Scientist: What is the target, and where does the nanobody sit on it?

Colleague: It is an ABM domain-containing protein from the leotiomyceta fungi. The site spans strands, loops and helices, mixing hydrophobic and polar side chains. Every structure and binding outcome here comes from computation rather than measurement.

Scientist: The target sequence is: MGYVQRDAEGFVIGLEVPEDEFCVYGTIHAYPEHADALEAVYAQTNQLAKSEPGTLQYCISRDPDDATLFHMFEQYAGRAAFEQHNAQPIIQKLIQDQLFKGVKAVIVKPIPAPASAAR

The starting nanobody is: QLQLQESGPGLVKPSETLSLTCTVSGGFSIYGVYAYSWIRQPPGKGLEWIGHITNFETTNYNPSLENRVTISVDTSKNQFSLKLSSVTAADTAVYYCARIRLLRGEPPKLDYRGQGTLVTVSS

A model of the two together, with the target as the first chain:
Amino acid sequence: MGYVQRDAEGFVIGLEVPEDEFCVYGTIHAYPEHADALEAVYAQTNQLAKSEPGTLQYCISRDPDDATLFHMFEQYAGRAAFEQHNAQPIIQKLIQDQLFKGVKAVIVKPIPAPASAAR
Amino acid sequence: QLQLQESGPGLVKPSETLSLTCTVSGGFSIYGVYAYSWIRQPPGKGLEWIGHITNFETTNYNPSLENRVTISVDTSKNQFSLKLSSVTAADTAVYYCARIRLLRGEPPKLDYRGQGTLVTVSS
Repeated sequence: MGYVQRDAEGFVIGLEVPEDEFCVYGTIHAYPEHADALEAVYAQTNQLAKSEPGTLQYCISRDPDDATLFHMFEQYAGRAAFEQHNAQPIIQKLIQDQLFKGVKAVIVKPIPAPASAAR
Repeated sequence: QLQLQESGPGLVKPSETLSLTCTVSGGFSIYGVYAYSWIRQPPGKGLEWIGHITNFETTNYNPSLENRVTISVDTSKNQFSLKLSSVTAADTAVYYCARIRLLRGEPPKLDYRGQGTLVTVSS
């Protein structure tokens, strides 16, 4: 019923994201033989995200104990920014090359700033 | 939650083009490679794979039909479509749309299949 449709193992199989600001928290599950290649891609996307309009936070990390597991947190100004980020050739290619089996994630809204700070 | 629904005319005249749309409720996933597929079952016969298009627009068609088939996808509308040209009575069938997740080292995984729609080719 929420933003995310999941299979029986918890992997995301459908997404509907908000039009306004939201966060993504989750894990990316690499195929073992492609995990190093996936890390190399995320080293690039971590840097590229710094100049993407509407990508407010972006940090992908590799788990220190499970070499096939990556942790993500991302924050977008809205659906348009999320779609622009994911339309990039480098992102499309890593998915097309199937470097990971799937993603487990939640889509959440940031807690609003206090009214006095919103000035 | 995630559902596939076929839509289009149930009756098509011979020599015309059969045109169907499949709507994927719950949106397309961006976290994988999916084959958006068309399958049909003529009366009293088994299932026949027509073809698919992936979310990266790679197509693959049944060789026996490939000269008459076009499958397309519109990710902004969460839809994919079938056009089958120059139809005859042999094309009368129940048409199903399906989404199949492609995985490495595993059989493809059927996510969902529509309930099917009967298309009759008749004068």

Numbering runs sequentially along each chain, without an antibody scheme. What is the binding consequence of the binder swaps Gly26→Phe + Arg104→Ser + Tyr112→Gln?

Colleague: Negligible, as predicted, so the start remains the reference, our best design so far. In CDR1, Phe26 gains packing against target Tyr3 and Glu16 and a backbone hydrogen bond with Leu15. In CDR3, Ser104 gives up target His34 and Asp97, and Gln112 leaves target Ile13. Gains and losses may cancel.

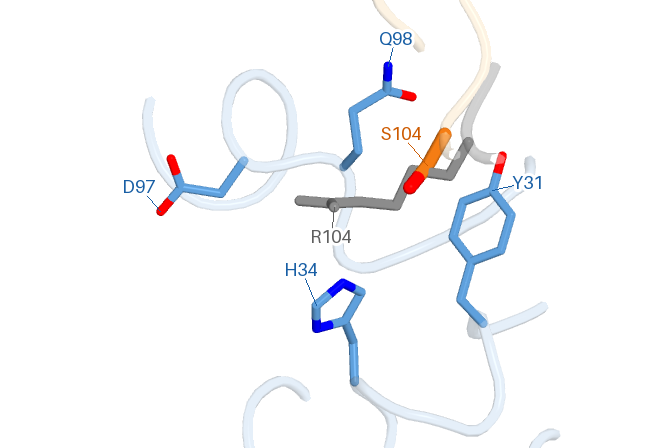
Arg104→Ser beside target Tyr31, His34, Asp97 and Gln98, with the old side chain gray, the new one orange and target residues blue. These views use one predicted model apiece and draw its polar contacts as dashes; only those that persist from model to model count as bonds in the text.

Scientist: Would Gly32→Asp be a step backward?

Colleague: Yes, predicted binding worsens sharply. This CDR1 glycine only grazes target Ile95. With aspartate the pose shifts, and the new residue merely brushes target Val12. A charge may be unwelcome in these hydrophobic surroundings, or the loop may need glycine's flexibility.

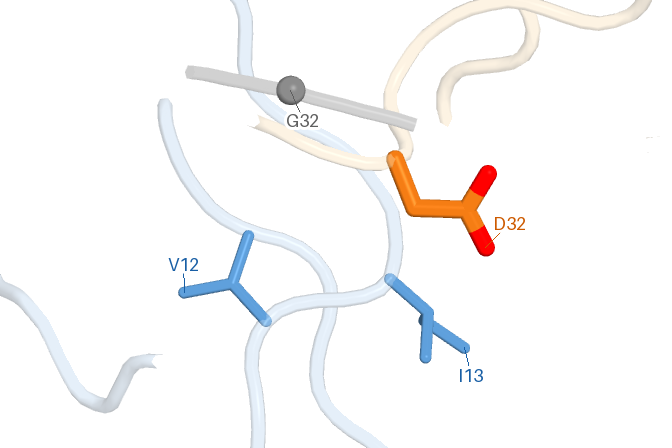
Gly32→Asp near target Val12 and Ile13, with the old binder laid onto the new pose.

Scientist: With Phe56→Trp, does the binder become less sticky?

Colleague: No, it is modelled as about equally sticky. Either ring at this CDR2 position lies against the target helix at Gln92, Ile95 and Gln96. The larger one seems to fit without adding much, and Phe56 stays.

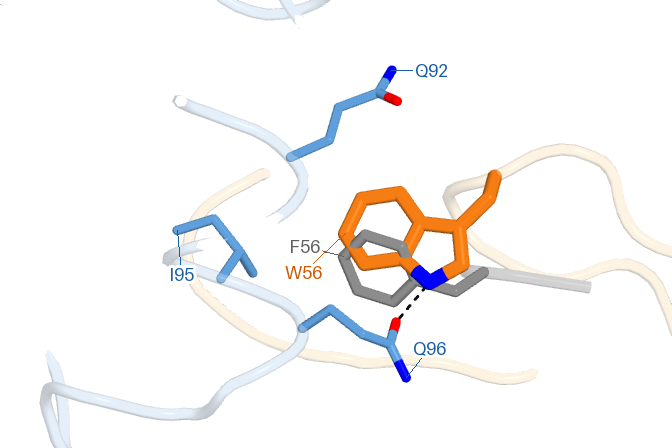
Phe56→Trp beside target Gln92, Ile95 and Gln96.

Scientist: Briefly, what is the consequence of Val33→Gly?

Colleague: A steep predicted decline. Val33 in CDR1 rests against target Gln96 and Gln98, while the glycine variant cannot be placed reliably. Removing the side chain probably sacrifices packing and loosens the loop.

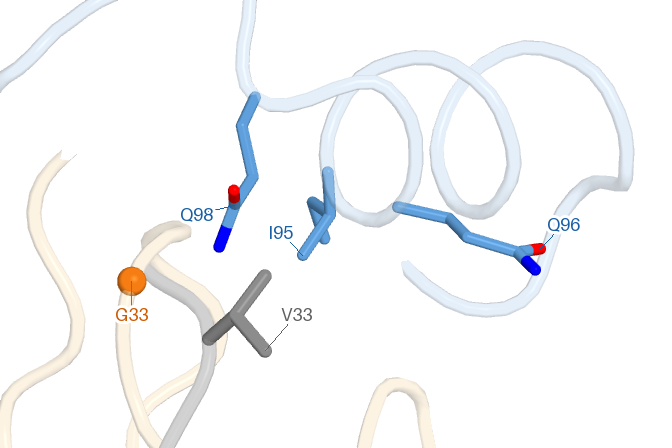
Val33→Gly beside target Ile95, Gln96 and Gln98.

Scientist: Would Tyr31→Trp + Gly32→Pro + Leu103→Ile set the binder back?

Colleague: Yes, expected binding is far worse. Binder Tyr31 nestles against target Val12, Leu15, Phe100 and Val103, whereas Gly32 and CDR3's Leu103 make little contact. The variant has no dependable pose. A bulkier ring or rigid proline could disrupt CDR1, but this trial cannot separate the swaps.

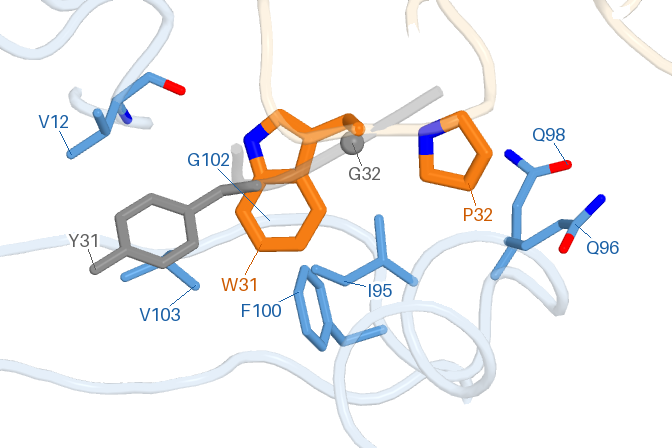
Tyr31→Trp + Gly32→Pro laid onto the earlier pose, near target Val12, Ile95, Phe100 and Val103.

Scientist: Does Phe56→His + Arg104→Asn make it less sticky?

Colleague: Yes, far less sticky in the prediction. In the reference, Phe56 covers the target helix and Arg104 reaches target Tyr31, His34, Asp97 and Gln98. No convincing arrangement emerges with the smaller, polar replacements, perhaps because two contact regions are disturbed together.

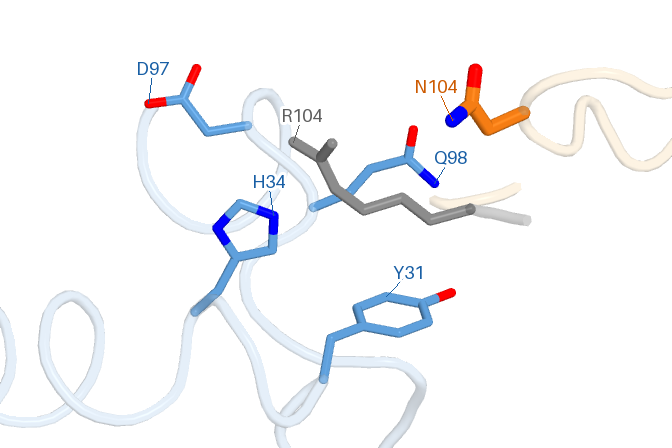
Arg104→Asn laid onto the earlier pose, near target Tyr31, His34, Asp97 and Gln98.

Scientist: Sum up Leu102→Asn + Arg104→Thr + Glu106→Trp.

Colleague: Decline, by prediction. Within CDR3, position 102 loses its backbone hydrogen bond to target Gln98. Thr104 bonds to that glutamine but drops arginine's other partners, and position 106 has no lasting contact before or after. No single swap can take the blame.

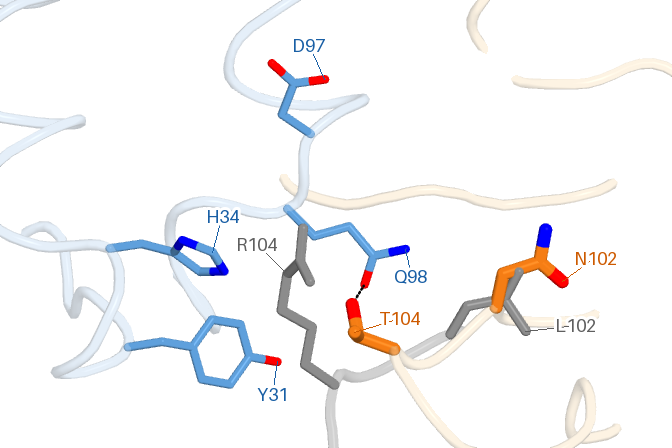
Arg104→Thr + Leu102→Asn beside target Tyr31, His34, Asp97 and Gln98.

Scientist: Would Arg104→His alone be a step backward?

Colleague: No, the prediction is more like standing still. His104 packs against target Gln98 and bonds to it through its own backbone, but loses target Tyr31, His34 and Asp97. Arginine's long reach therefore looks dispensable. The start is still the reference.

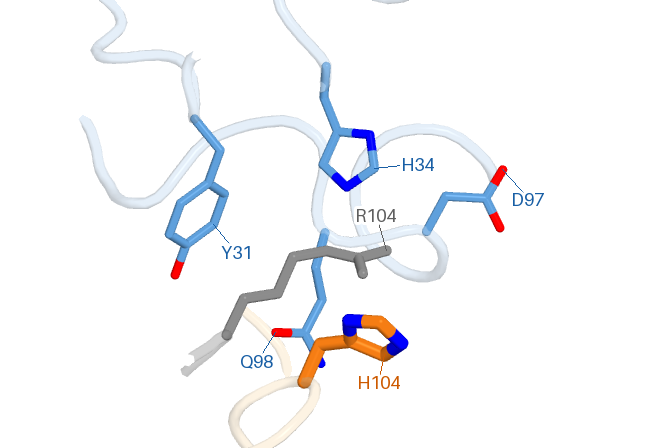
Arg104→His beside target Tyr31, His34, Asp97 and Gln98.

Scientist: With Ile30→Val + Leu103→Gln, is the binder less sticky?

Colleague: No, it is predicted to be stickier, and becomes the reference. The smaller Val30 in CDR1 lets go of target Leu15 but keeps Phe82 and Asn86. Gln103 hydrogen-bonds to the backbone of target Lys101, which leucine's side chain cannot do, and binder Val33 gains target Ile95. Either swap could be responsible.

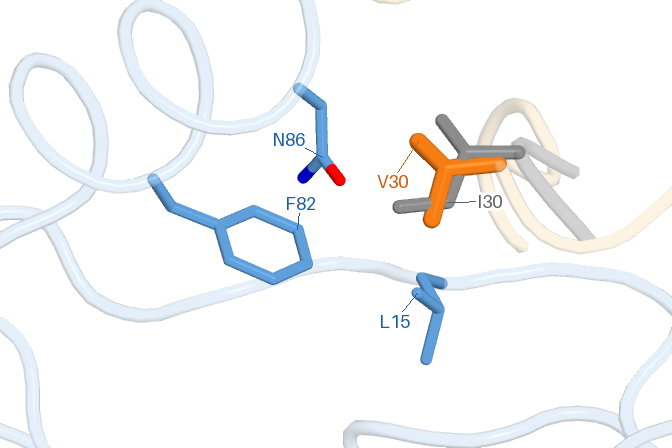
Ile30→Val beside target Leu15, Phe82 and Asn86.

Scientist: What is the verdict on Leu102→Tyr?

Colleague: Improvement, as computed, so Tyr102 joins the reference. In this comparison both residues only skim target Gln98, so the local contacts do not explain it. Binder Tyr31 gains packing against target Phe100, which suggests an indirect effect.

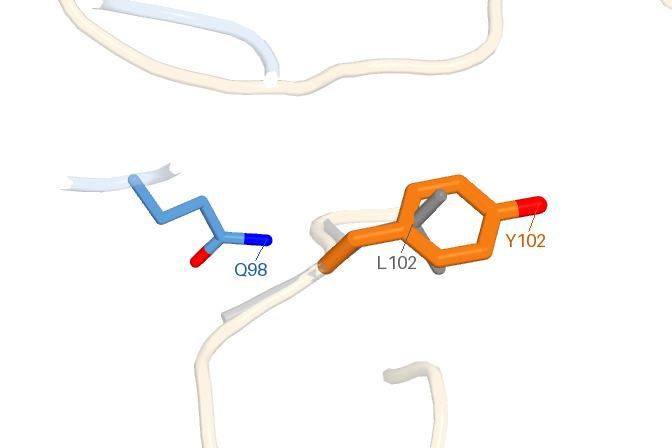
Leu102→Tyr beside target Gln98.

Scientist: Would Ser29→Phe be a step backward?

Colleague: Yes, modelled binding worsens greatly. Ser29 in CDR1 touches target Ile13, while the ring spreads across Val12, Ile13, Gly14 and Leu15. However, binder Gly26 and Phe28 lose their backbone hydrogen bonds with target Leu15, and binder Thr75 loses its bond to target Glu83. Here the extra packing may come at the cost of backbone pairing.

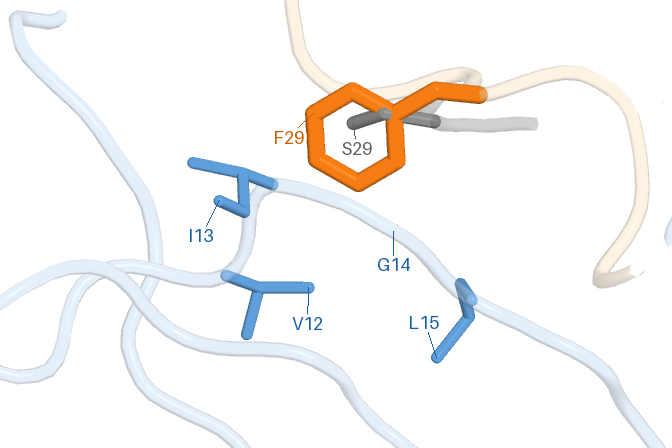
Ser29→Phe beside target Val12, Ile13, Gly14 and Leu15.

Scientist: Does Phe28→Trp + Val30→Leu + Gln103→Leu leave it less sticky?

Colleague: Yes, it is expected to be less sticky. Trp28 keeps the backbone bond with target Leu15, Leu30 still meets target Phe82 and Asn86, and position 103 makes little contact in either model. Elsewhere some contacts form and others vanish, including binder Val33 against target Ile95. They reveal no clear cause.

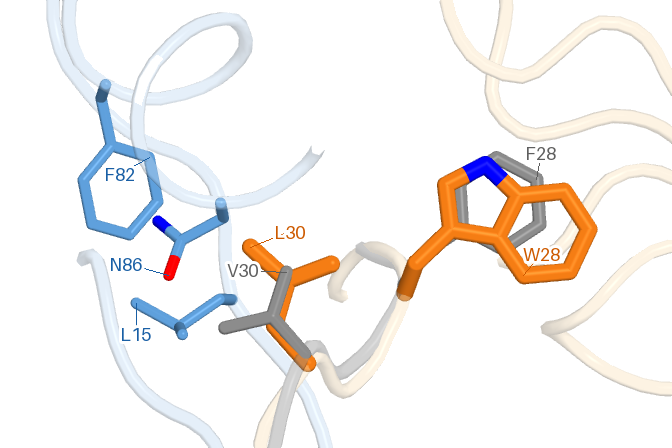
Val30→Leu + Phe28→Trp beside target Leu15, Phe82 and Asn86.

Scientist: In brief, what follows from Tyr34→Asn + Phe56→Tyr?

Colleague: A large computed decline. Position 34 in CDR1 loses its faint contact with target Val12 and Ile13. Tyr56 keeps target Gln92 and Ile95 but loses Gln96, and binder Tyr31 leaves target Phe100. A ring at 34 may support the loop, or the added hydroxyl at 56 may suit the helix poorly.

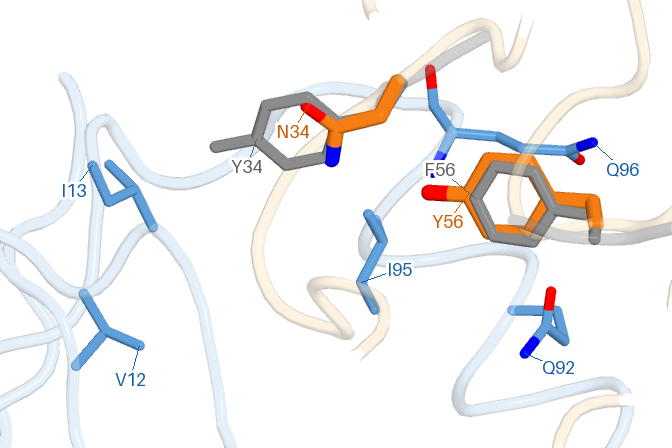
Phe56→Tyr + Tyr34→Asn beside target Val12, Ile13, Gln92, Ile95 and Gln96.

Scientist: Would Ser29→Phe + Tyr34→Phe + Tyr102→Leu be a step backward?

Colleague: No, a predicted step forward, and this becomes the reference. Phe29 lies against target Val12 and Ile13, Phe34 has no persistent contact, and the Leu102 backbone bonds to target Gln98. Binder Gln1 also picks up target Gln5 and Glu16.

As with Ser29→Phe alone, binder Gly26 and Thr75 lose their bonds, but now Phe28 stays paired with target Leu15. The accompanying swaps may let the ring fit without breaking that pairing, though their separate contributions here are unknown.

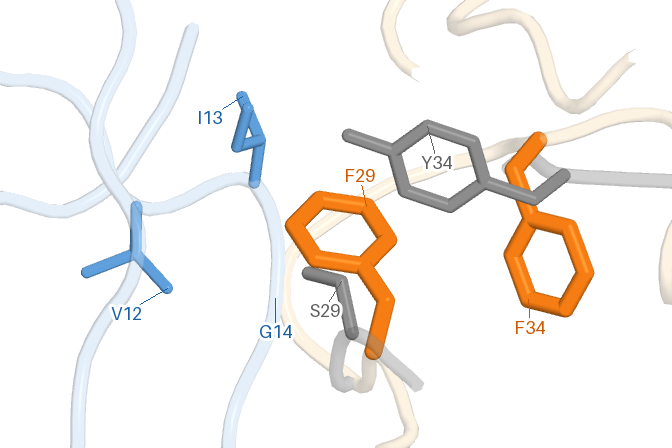
Ser29→Phe + Tyr34→Phe beside target Val12, Ile13 and Gly14.

Scientist: With Tyr31→Phe, does the binder become less sticky?

Colleague: Yes, much less, according to the prediction. Without its hydroxyl, the ring keeps target Leu15 but trades Val12 and Val103 for Phe82 and Phe100. Binder Phe28 also loses packing against target Leu15, Val17 and Arg79. The hydroxyl may help position the ring, and with it the loop.

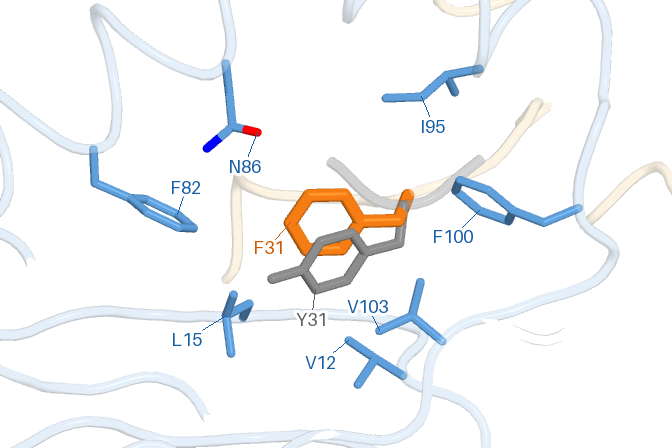
Tyr31→Phe among target Val12, Leu15, Phe82, Phe100 and Val103.

Scientist: Which design ranks best overall?

Colleague: The one carrying Ser29→Phe + Ile30→Val + Tyr34→Phe + Leu103→Gln, with leucine back at 102. Its predicted binding is far better than the start's, and its interface is modelled with confidence.

Its sequence is: QLQLQESGPGLVKPSETLSLTCTVSGGFFVYGVFAYSWIRQPPGKGLEWIGHITNFETTNYNPSLENRVTISVDTSKNQFSLKLSSVTAADTAVYYCARIRLQRGEPPKLDYRGQGTLVTVSS

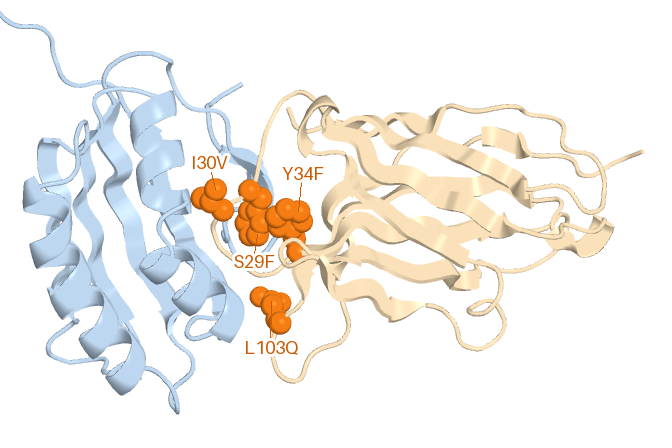
The whole final complex, with the target pale blue, the binder pale orange and side chains that differ from the start as orange spheres.

Scientist: So what does this target want from a binder?

Colleague: The predictions favor a largely hydrophobic CDR1. Binder Phe28 pairs its backbone with target Leu15, and Tyr31 fits against target Val12, Leu15 and Val103. Compact Val30 meets target Phe82 and Asn86, and Val33 meets target Ile95 and Gln98. Phe29 is favored only alongside Phe34 and Leu102 among these variants.

In CDR2, phenylalanine or tryptophan at 56 suits the target helix. CDR3 supplies polar contacts: Leu102's backbone with target Gln98, Gln103 with target Lys101, and salt bridges from Arg101 and Lys109 to target Asp7 and Glu9, though those bridges are never varied. Binder position 104 tolerates some change.

The predictions argue against aspartate at binder position 32, glycine at 33 and phenylalanine at 31, and they suggest avoiding added bulk that costs Phe28 its backbone pairing.